Substitutions in a minibinder against a GIY-YIG domain-containing protein

The binder covered a surface of a GIY-YIG domain-containing protein made up of an exposed strand, neighbouring loops and a helical region rich in arginine and lysine. All structures and binding effects described here are unverified predictions from a structural model, not measurements.

Target sequence: MTACVYILASRPHGAIYIGCTADLRRRVAQHRAGAVKAHTRIYGIHTLVWFETHGDLAEARLRERRLKRWRRRWKDALIGEHNPHWQDITAFIPD

Starting binder, 87 residues: EEYDYISFYYIVEDDNGDKYQFEINLKGSLDSSIKDADMTIYYGDKEYDLKKLIGIDDGIMFFEFLDDYEKYEEKINKKLLEIVKNQ

Predicted structure:
């Protein structure tokens, strides 16, 4: 079963949230509705700016843990590689 | 195992108007005590423990810290400026 590691942002180069999920479209909707912990709603961290698909949830969790240890500038470079303007890429989530 | 992770840049300004950028990383479960959270600050290549830096009470929850961040901001700014001045 595939899973995604993803990054939400409050604005370009703003606050970011990193997570992983087996259902990215549903998870992003939950963050936007404020259903997944109040902190993302409080800080406005709602824009999907990056994601990566993996073969299963265990692989996605390993990637997520590695990304969380990266210095912030390396995470910014990862986002900017294919999304230099930090646009919302929810429309590109595979079905 | 996996907790919420928030990363942001934080800028302090001294009395001369000079600005210093820090990288703040907060990792923890919102419904857990702050004592179980990893709260890290980077300045250049140096790493600091935010909880140690401001002496935060282990009795509060992680979400309470996030909701009340402004209460801690003055103390955080003072400690960060001390870091700058000790370079």
């Amino acid at each position: 079963m595939t899973a995604c590691v993803y990054i939400l942002a409050s604005r370009p180069h703003g606050a970011i949230y990193i997570g992983c999920t087996a259902d990215l479209r549903r998870r992003v909707a939950q963050h936007r509705a404020g259903a997944v912990k109040a902190h993302t709603r409080i800080y406005g961290i709602h824009t999907l700016v990056w994601f990566e698909t993996h073969g299963d949830l265990a692989e996605a969790r390993l990637r997520e843990r590695r990304l969380k240890r990266w210095r912030r500038r390396w995470k910014d470079a990862l986002i900017g590689e294919h999304n230099p303007h930090w646009q919302d890429i929810t429309a590109f989530i595979p079905d | 195992e996996e907790y919420d992770y928030i990363s942001f840049y934080y800028i302090v300004e001294d009395d001369n108007g000079d600005k210093y950028q820090f990288e703040i990383n907060l990792k923890g479960s919102l419904d857990s005590s702050i004592k179980d959270a990893d709260m890290t600050i980077y300045y250049g290549d140096k790493e600091y423990d935010l909880k140690k830096l401001i002496g935060i009470d282990d009795g509060i929850m992680f979400f309470e810290f996030l909701d009340d961040y402004e209460k801690y901001e003055e103390k955080i700014n003072k400690k960060l400026l001390e870091i700058v001045k000790n370079q």

In the starting complex, the binder's first strand paired with the target's, forming backbone hydrogen bonds from binder Tyr5 and Ser7 to target Ile18 and Ile16, respectively. Each round was built on and compared with the parent sequence, the best design up to that point. Substitutions always refer to the binder.

Round 1 applied p.Asp4Ala + p.Tyr5Phe + p.Asp67Lys, and binding was predicted to go up. In the first strand, Ala4 gave up the aspartate's hydrogen bond to target Tyr17 and only grazed that ring. Phe5 lost the hydrogen bond to target Lys75 but kept the strand pairing and its packing against Ile18, Lys68 and Lys75, suggesting that the hydroxyl was dispensable. Helical position 67 had no steady contact before or after. The contacts did not explain the gain, and all three substitutions were carried forward.

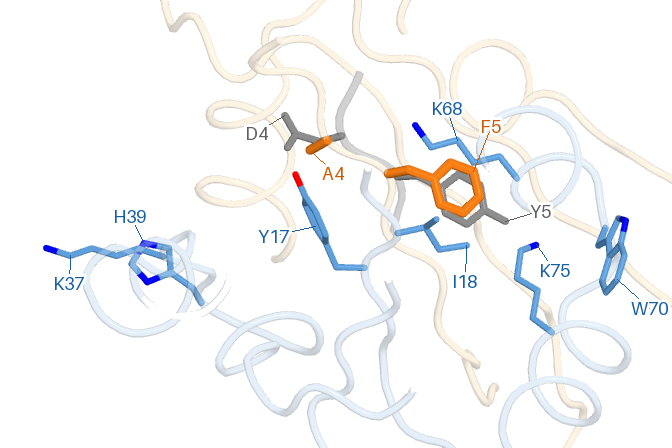
Binder p.Asp4Ala + p.Tyr5Phe near target Tyr17, Ile18, Lys68 and Lys75, with old side chains in gray, new ones in orange and target residues in blue. Dashes in these pictures mark polar contacts in a single prediction; only those that persist from model to model count as bonds in the text.

In round 2, the predicted binding outcome for p.Tyr9Gln + p.Leu26Met + p.Asp45Glu was a large loss against the parent sequence. The model could not place the binder reliably. In the parent, first-strand Tyr9 had rested against target Arg72 and hydrogen-bonded to Asp76, whereas Leu26 had no steady contact and loop residue Asp45 only brushed target Arg71. Loss of the tyrosine was therefore the most plausible cause.

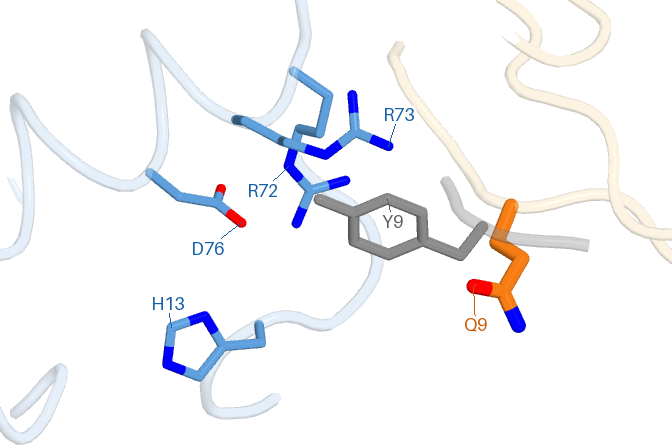
Binder p.Tyr9Gln with target His13, Arg72, Arg73 and Asp76.

In round 3, p.Phe5Ile + p.Tyr9Gln + p.Tyr69His was likely a major setback, again leaving no dependable model of the complex. Helical Tyr69 had made no steady contact, but the other substitutions removed two interface rings from the first strand. Their effects could not be separated, although p.Tyr9Gln was shared with the previous round.

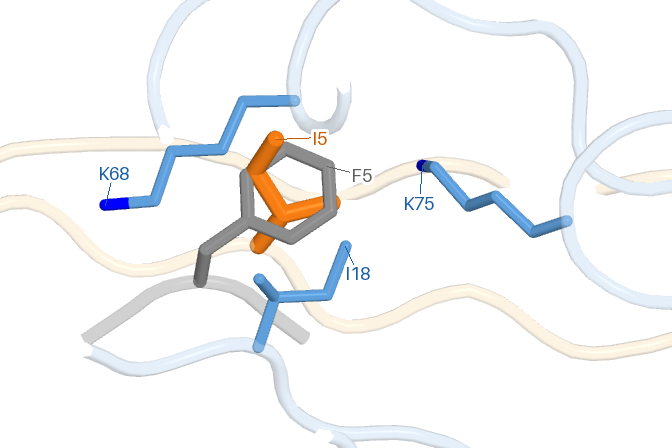
Binder p.Phe5Ile with target Ile18, Lys68 and Lys75.

According to the prediction for round 4, p.Tyr10Met + p.Glu73Lys made the binder worse at holding the target. First-strand Tyr10 had lain against target Arg41, and helical Glu73 had formed a salt bridge with it. Neither replacement kept a steady contact, and a lysine would be expected to repel the arginine that the glutamate had attracted.

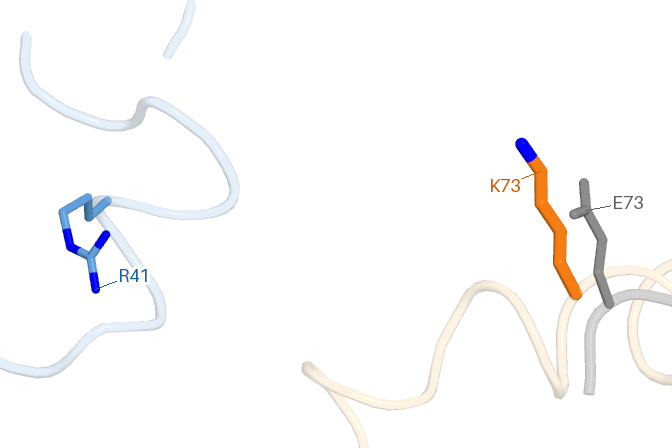
Binder p.Glu73Lys with target Arg41.

In round 5, p.Glu1Arg + p.Tyr9Leu + p.Leu26Glu seemed, in the model, strongly unfavorable to binding. Leu9 lost the hydrogen bond to target Asp76 and kept only a marginal contact with Arg72, as might be expected without a flat ring or a hydroxyl. Arg1 lost the glutamate's faint contact with target Arg61, second-strand Glu26 grazed target Tyr43, and the binder shifted on the surface.

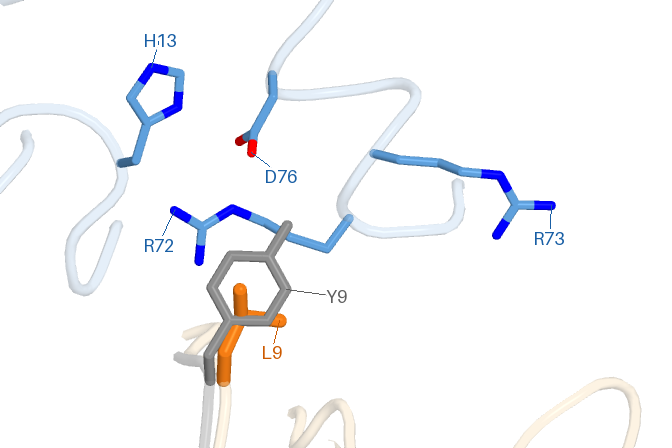
Binder p.Tyr9Leu with target His13, Arg72, Arg73 and Asp76.

When p.Phe5Ile + p.Ile6Val + p.Tyr9Glu was applied in round 6, predicted binding went down sharply, and no trustworthy placement emerged. All three sites were in the paired strand. Valine shortened a side chain that had reached target Ile45, isoleucine replaced the ring beside Ile18, and glutamate may have brought a negative charge too near target Asp76.

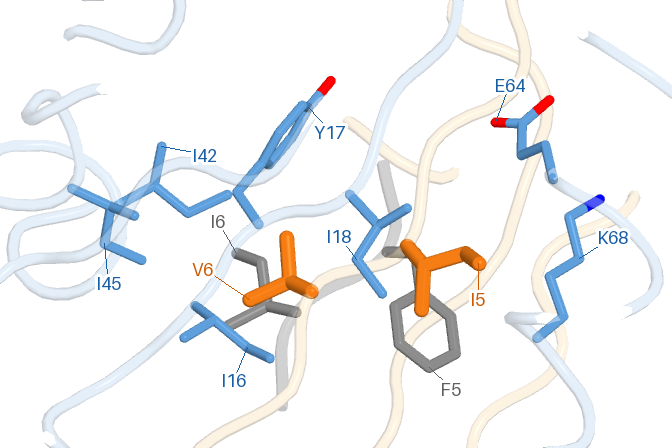
Binder p.Phe5Ile + p.Ile6Val with target Ile16, Tyr17, Ile18, Ile45 and Lys68.

For p.Glu1Trp + p.Phe63Tyr + p.Glu73Lys in round 7, the computed outcome relative to the parent sequence was a loss of binding. The binder moved, with Trp1 settling against target Arg27 and helical Tyr63 exchanging packing against target Val36 for a hydrogen bond to Tyr43. These new contacts apparently did not offset the shift or the loss of the salt bridge to target Arg41, which p.Glu73Lys again removed.

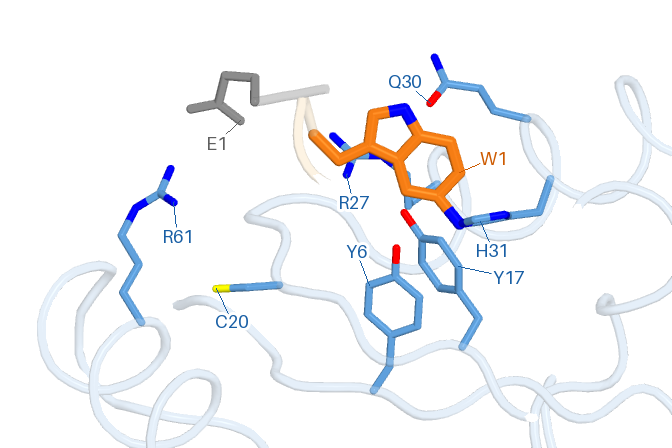
Binder p.Glu1Trp with target Tyr17, Arg27 and Arg61.

In round 8, p.Phe8Leu + p.Glu23Leu was likely a severe setback, and the binder's position became uncertain. First-strand Phe8 had covered target Ala15 and Ile42. Second-strand Glu23 had formed a salt bridge with target Arg71, lain along Arg72 and hydrogen-bonded to its backbone. Leucine could supply neither polar interaction, though the smaller side chain at position 8 may also have contributed.

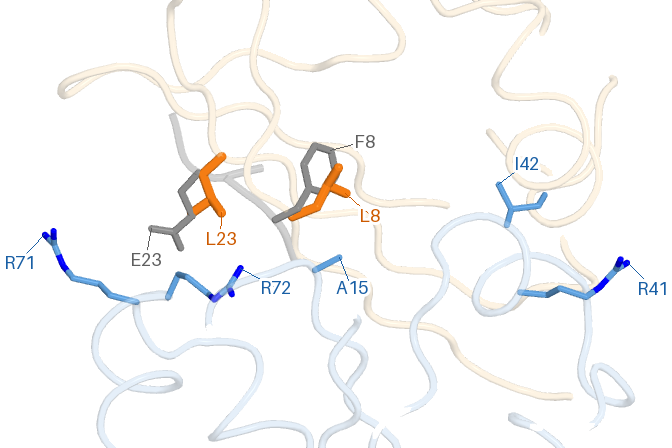
Binder p.Phe8Leu + p.Glu23Leu with target Ala15, Ile42, Arg71 and Arg72.

The round 9 prediction had p.Phe5Tyr + p.Glu23Tyr + p.Leu66Ile making the binder far worse at holding the target, with no reliable arrangement of the complex. Tyrosine at position 5 had been accommodated in the starting design, so suspicion fell more on the renewed loss of the acid beside target Arg71. The branching of Ile66 might also have disturbed the binder helix where leucine had met target Ile42.

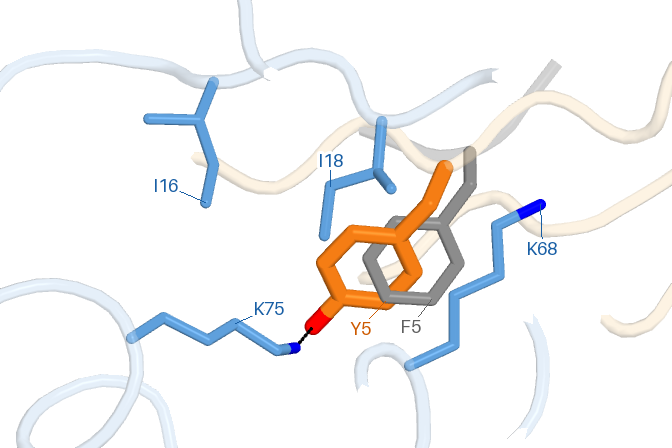
Binder p.Phe5Tyr with target Ile16, Ile18, Lys68 and Lys75.

In round 10, p.Tyr10His + p.Lys27Glu appeared favorable to modelled binding. Second-strand position 27, previously without a steady contact, now held an acid lightly touching target Lys68, a charge reversal that plausibly suited this basic patch. The gain came although His10 lost the contact with target Arg41 and binder Glu23 lost its hydrogen bond to the Arg72 backbone. Tyr10 was thus apparently dispensable, which pointed toward p.Glu73Lys as the liability in round 4. Both substitutions entered the parent sequence.

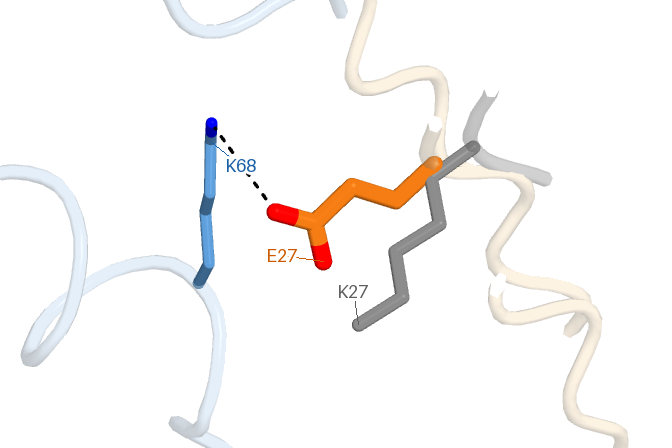
Binder p.Lys27Glu with target Lys68.

With p.Glu1Pro + p.Asn25Asp applied in round 11, binding was predicted to rise. Pro1 gave up a faint contact with target Arg61. In the second strand, Asn25 had brushed target Lys68, and Asp25 brushed both Lys68 and Lys75. These contacts were slight, so attraction between the new acid and the lysines was only a tentative explanation. Both substitutions were retained.

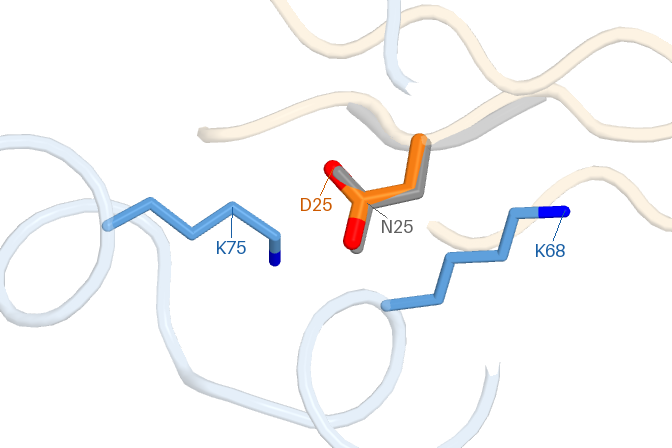
Binder p.Asn25Asp with target Lys68 and Lys75.

In round 12, the predicted outcome for p.Tyr3Asp + p.Gly59Asn against the parent sequence was a wash. First-strand position 3 only skimmed target Tyr17 with either side chain, and loop position 59 had no steady contact in either form. Both sites seemed peripheral, and the parent was kept.

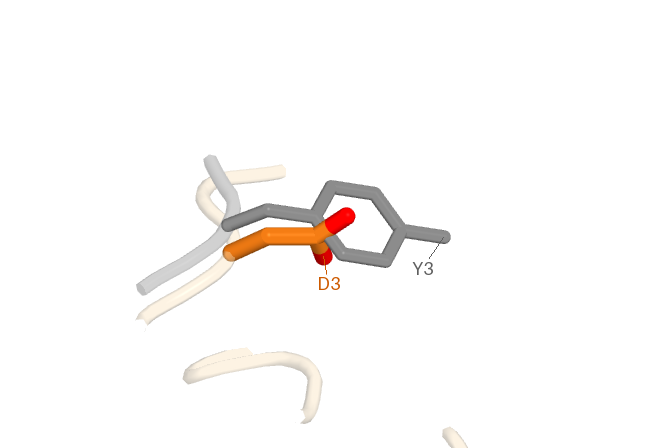
Binder p.Tyr3Asp, with no target residue close enough to be drawn.

In round 13, p.Ile6Leu + p.Phe63Trp was likely a setback for binding. Leu6 lay against target Tyr17 and Tyr43 instead of Ile45, and Trp63 reached target Lys37 from a position that by then had no steady contact. Binder Tyr3 gained a backbone hydrogen bond to Tyr17, while Ala4 lost its packing there. Isoleucine may have suited the strand and the Ile45 contact better, but the tryptophan could not be excluded as the cause.

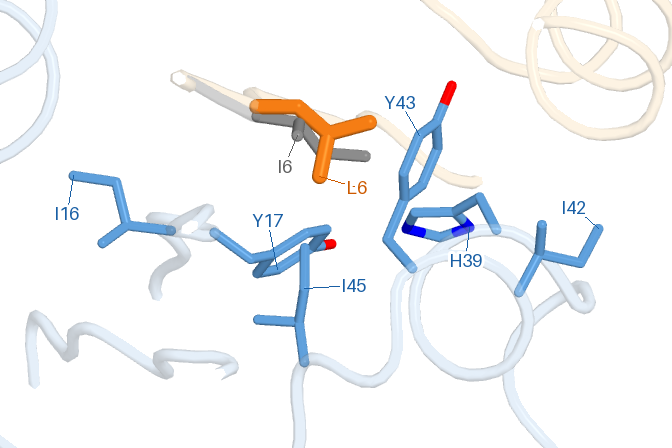
Binder p.Ile6Leu with target Tyr17, Tyr43 and Ile45.

According to the model in round 14, p.Tyr9Phe + p.Tyr42His + p.Gly44Ala left the binder much worse at holding the target. Phe9 still met target Arg72 but could not hydrogen-bond to Asp76. Third-strand His42 lost the tyrosine's packing against target Arg71, and Ala44 lost the loop glycine's backbone hydrogen bond to that arginine. The binder shifted: Ile6 moved from target Ile45 to Tyr17, Glu27 pressed against Lys68, and Ser7 lost its backbone hydrogen bond to Arg72. The cost of removing the hydroxyl could not be separated from the disruption around Arg71.

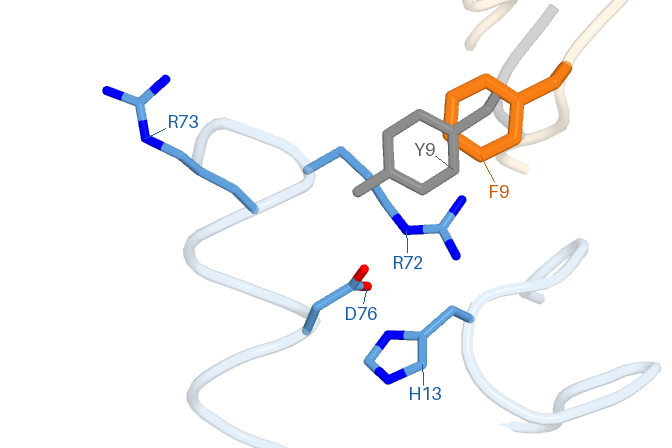
Binder p.Tyr9Phe with target His13, Arg72, Arg73 and Asp76.

In round 15, p.Tyr9Leu + p.His10Gln seemed unfavorable to predicted binding. Gln10 gained a hydrogen bond to target Arg41, but Leu9 again lost the bond to Asp76 and scarcely reached Arg72. The new contact apparently could not compensate for the missing tyrosine.

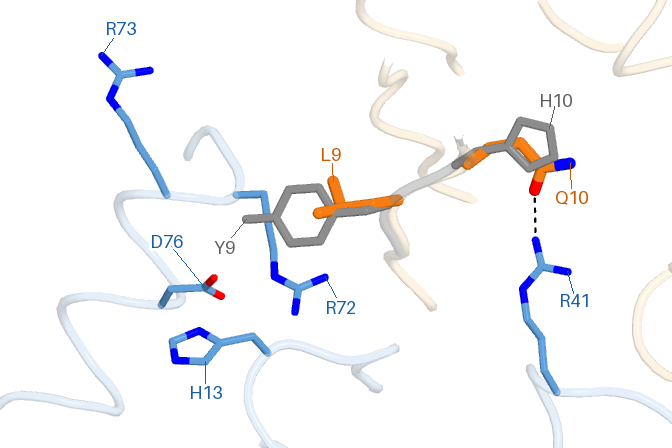
Binder p.Tyr9Leu + p.His10Gln with target Arg41, Arg72 and Asp76.

When p.Phe8Tyr + p.Tyr9Asp + p.Glu73Gly was applied in round 16, computed binding fell steeply, and the binder could not be placed with confidence. Tyr8 added a hydroxyl to a ring that had met nonpolar target Ala15, and Asp9 put a short acid where tyrosine had bonded to target Asp76. Glu73 no longer had a steady contact, but glycine may have weakened its helix.

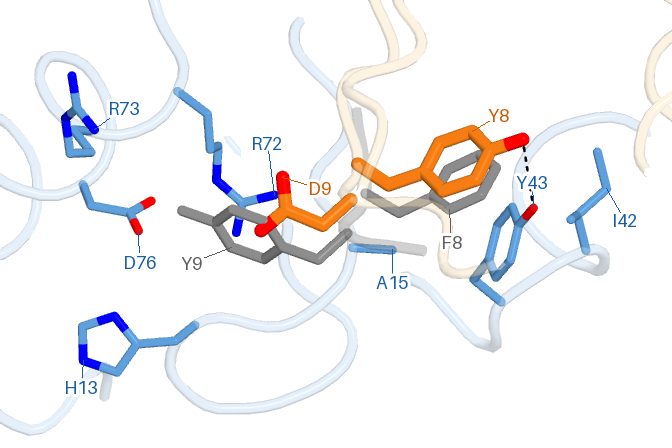
Binder p.Phe8Tyr + p.Tyr9Asp with target Ala15, Ile42, Arg72 and Asp76.

The best design was that of round 11, predicted to bind far better than the start and modelled with a confident interface. It carried p.Glu1Pro + p.Asp4Ala + p.Tyr5Phe + p.Tyr10His + p.Asn25Asp + p.Lys27Glu + p.Asp67Lys. In its final model, binder Glu27 and Glu2 formed salt bridges with target Lys68 and Arg27, respectively.

Final sequence: PEYAFISFYHIVEDDNGDKYQFEIDLEGSLDSSIKDADMTIYYGDKEYDLKKLIGIDDGIMFFEFLKDYEKYEEKINKKLLEIVKNQ

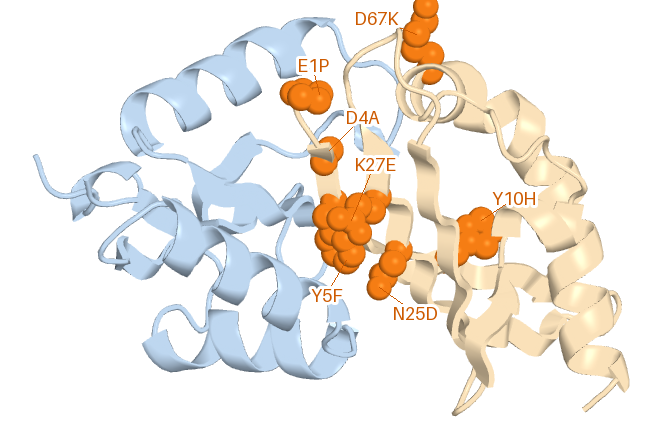
The whole final complex, with the target in pale blue, the binder in pale orange and side chains differing from the start as orange spheres.

Overall, the predictions favored a binder strand paired with target Ile16 and Ile18 through Ser7 and Phe5, with nonpolar side chains along it: Ala4 against target Tyr17, Phe5 against Ile18 and the lysines, Ile6 against Ile45, and Phe8 against Ala15. Binder Leu66 and Tyr69 added packing against target Tyr43 and Ile42. Tyrosine was preferred at position 9, where it offered a ring to target Arg72 and a hydroxyl to Asp76; every design replacing it fared worse, although none changed it alone.

On the target's basic patch, the predictions favored binder Glu23, Tyr42 and Gly44 around Arg71, and acids at positions 25 and 27 facing Lys68 and Lys75. They disfavored designs that replaced Tyr9, removed the acid at position 23, put aliphatic side chains at positions 5 or 8, or placed lysine at position 73 near target Arg41. Because substitutions always came in groups, each of these preferences remained an inference.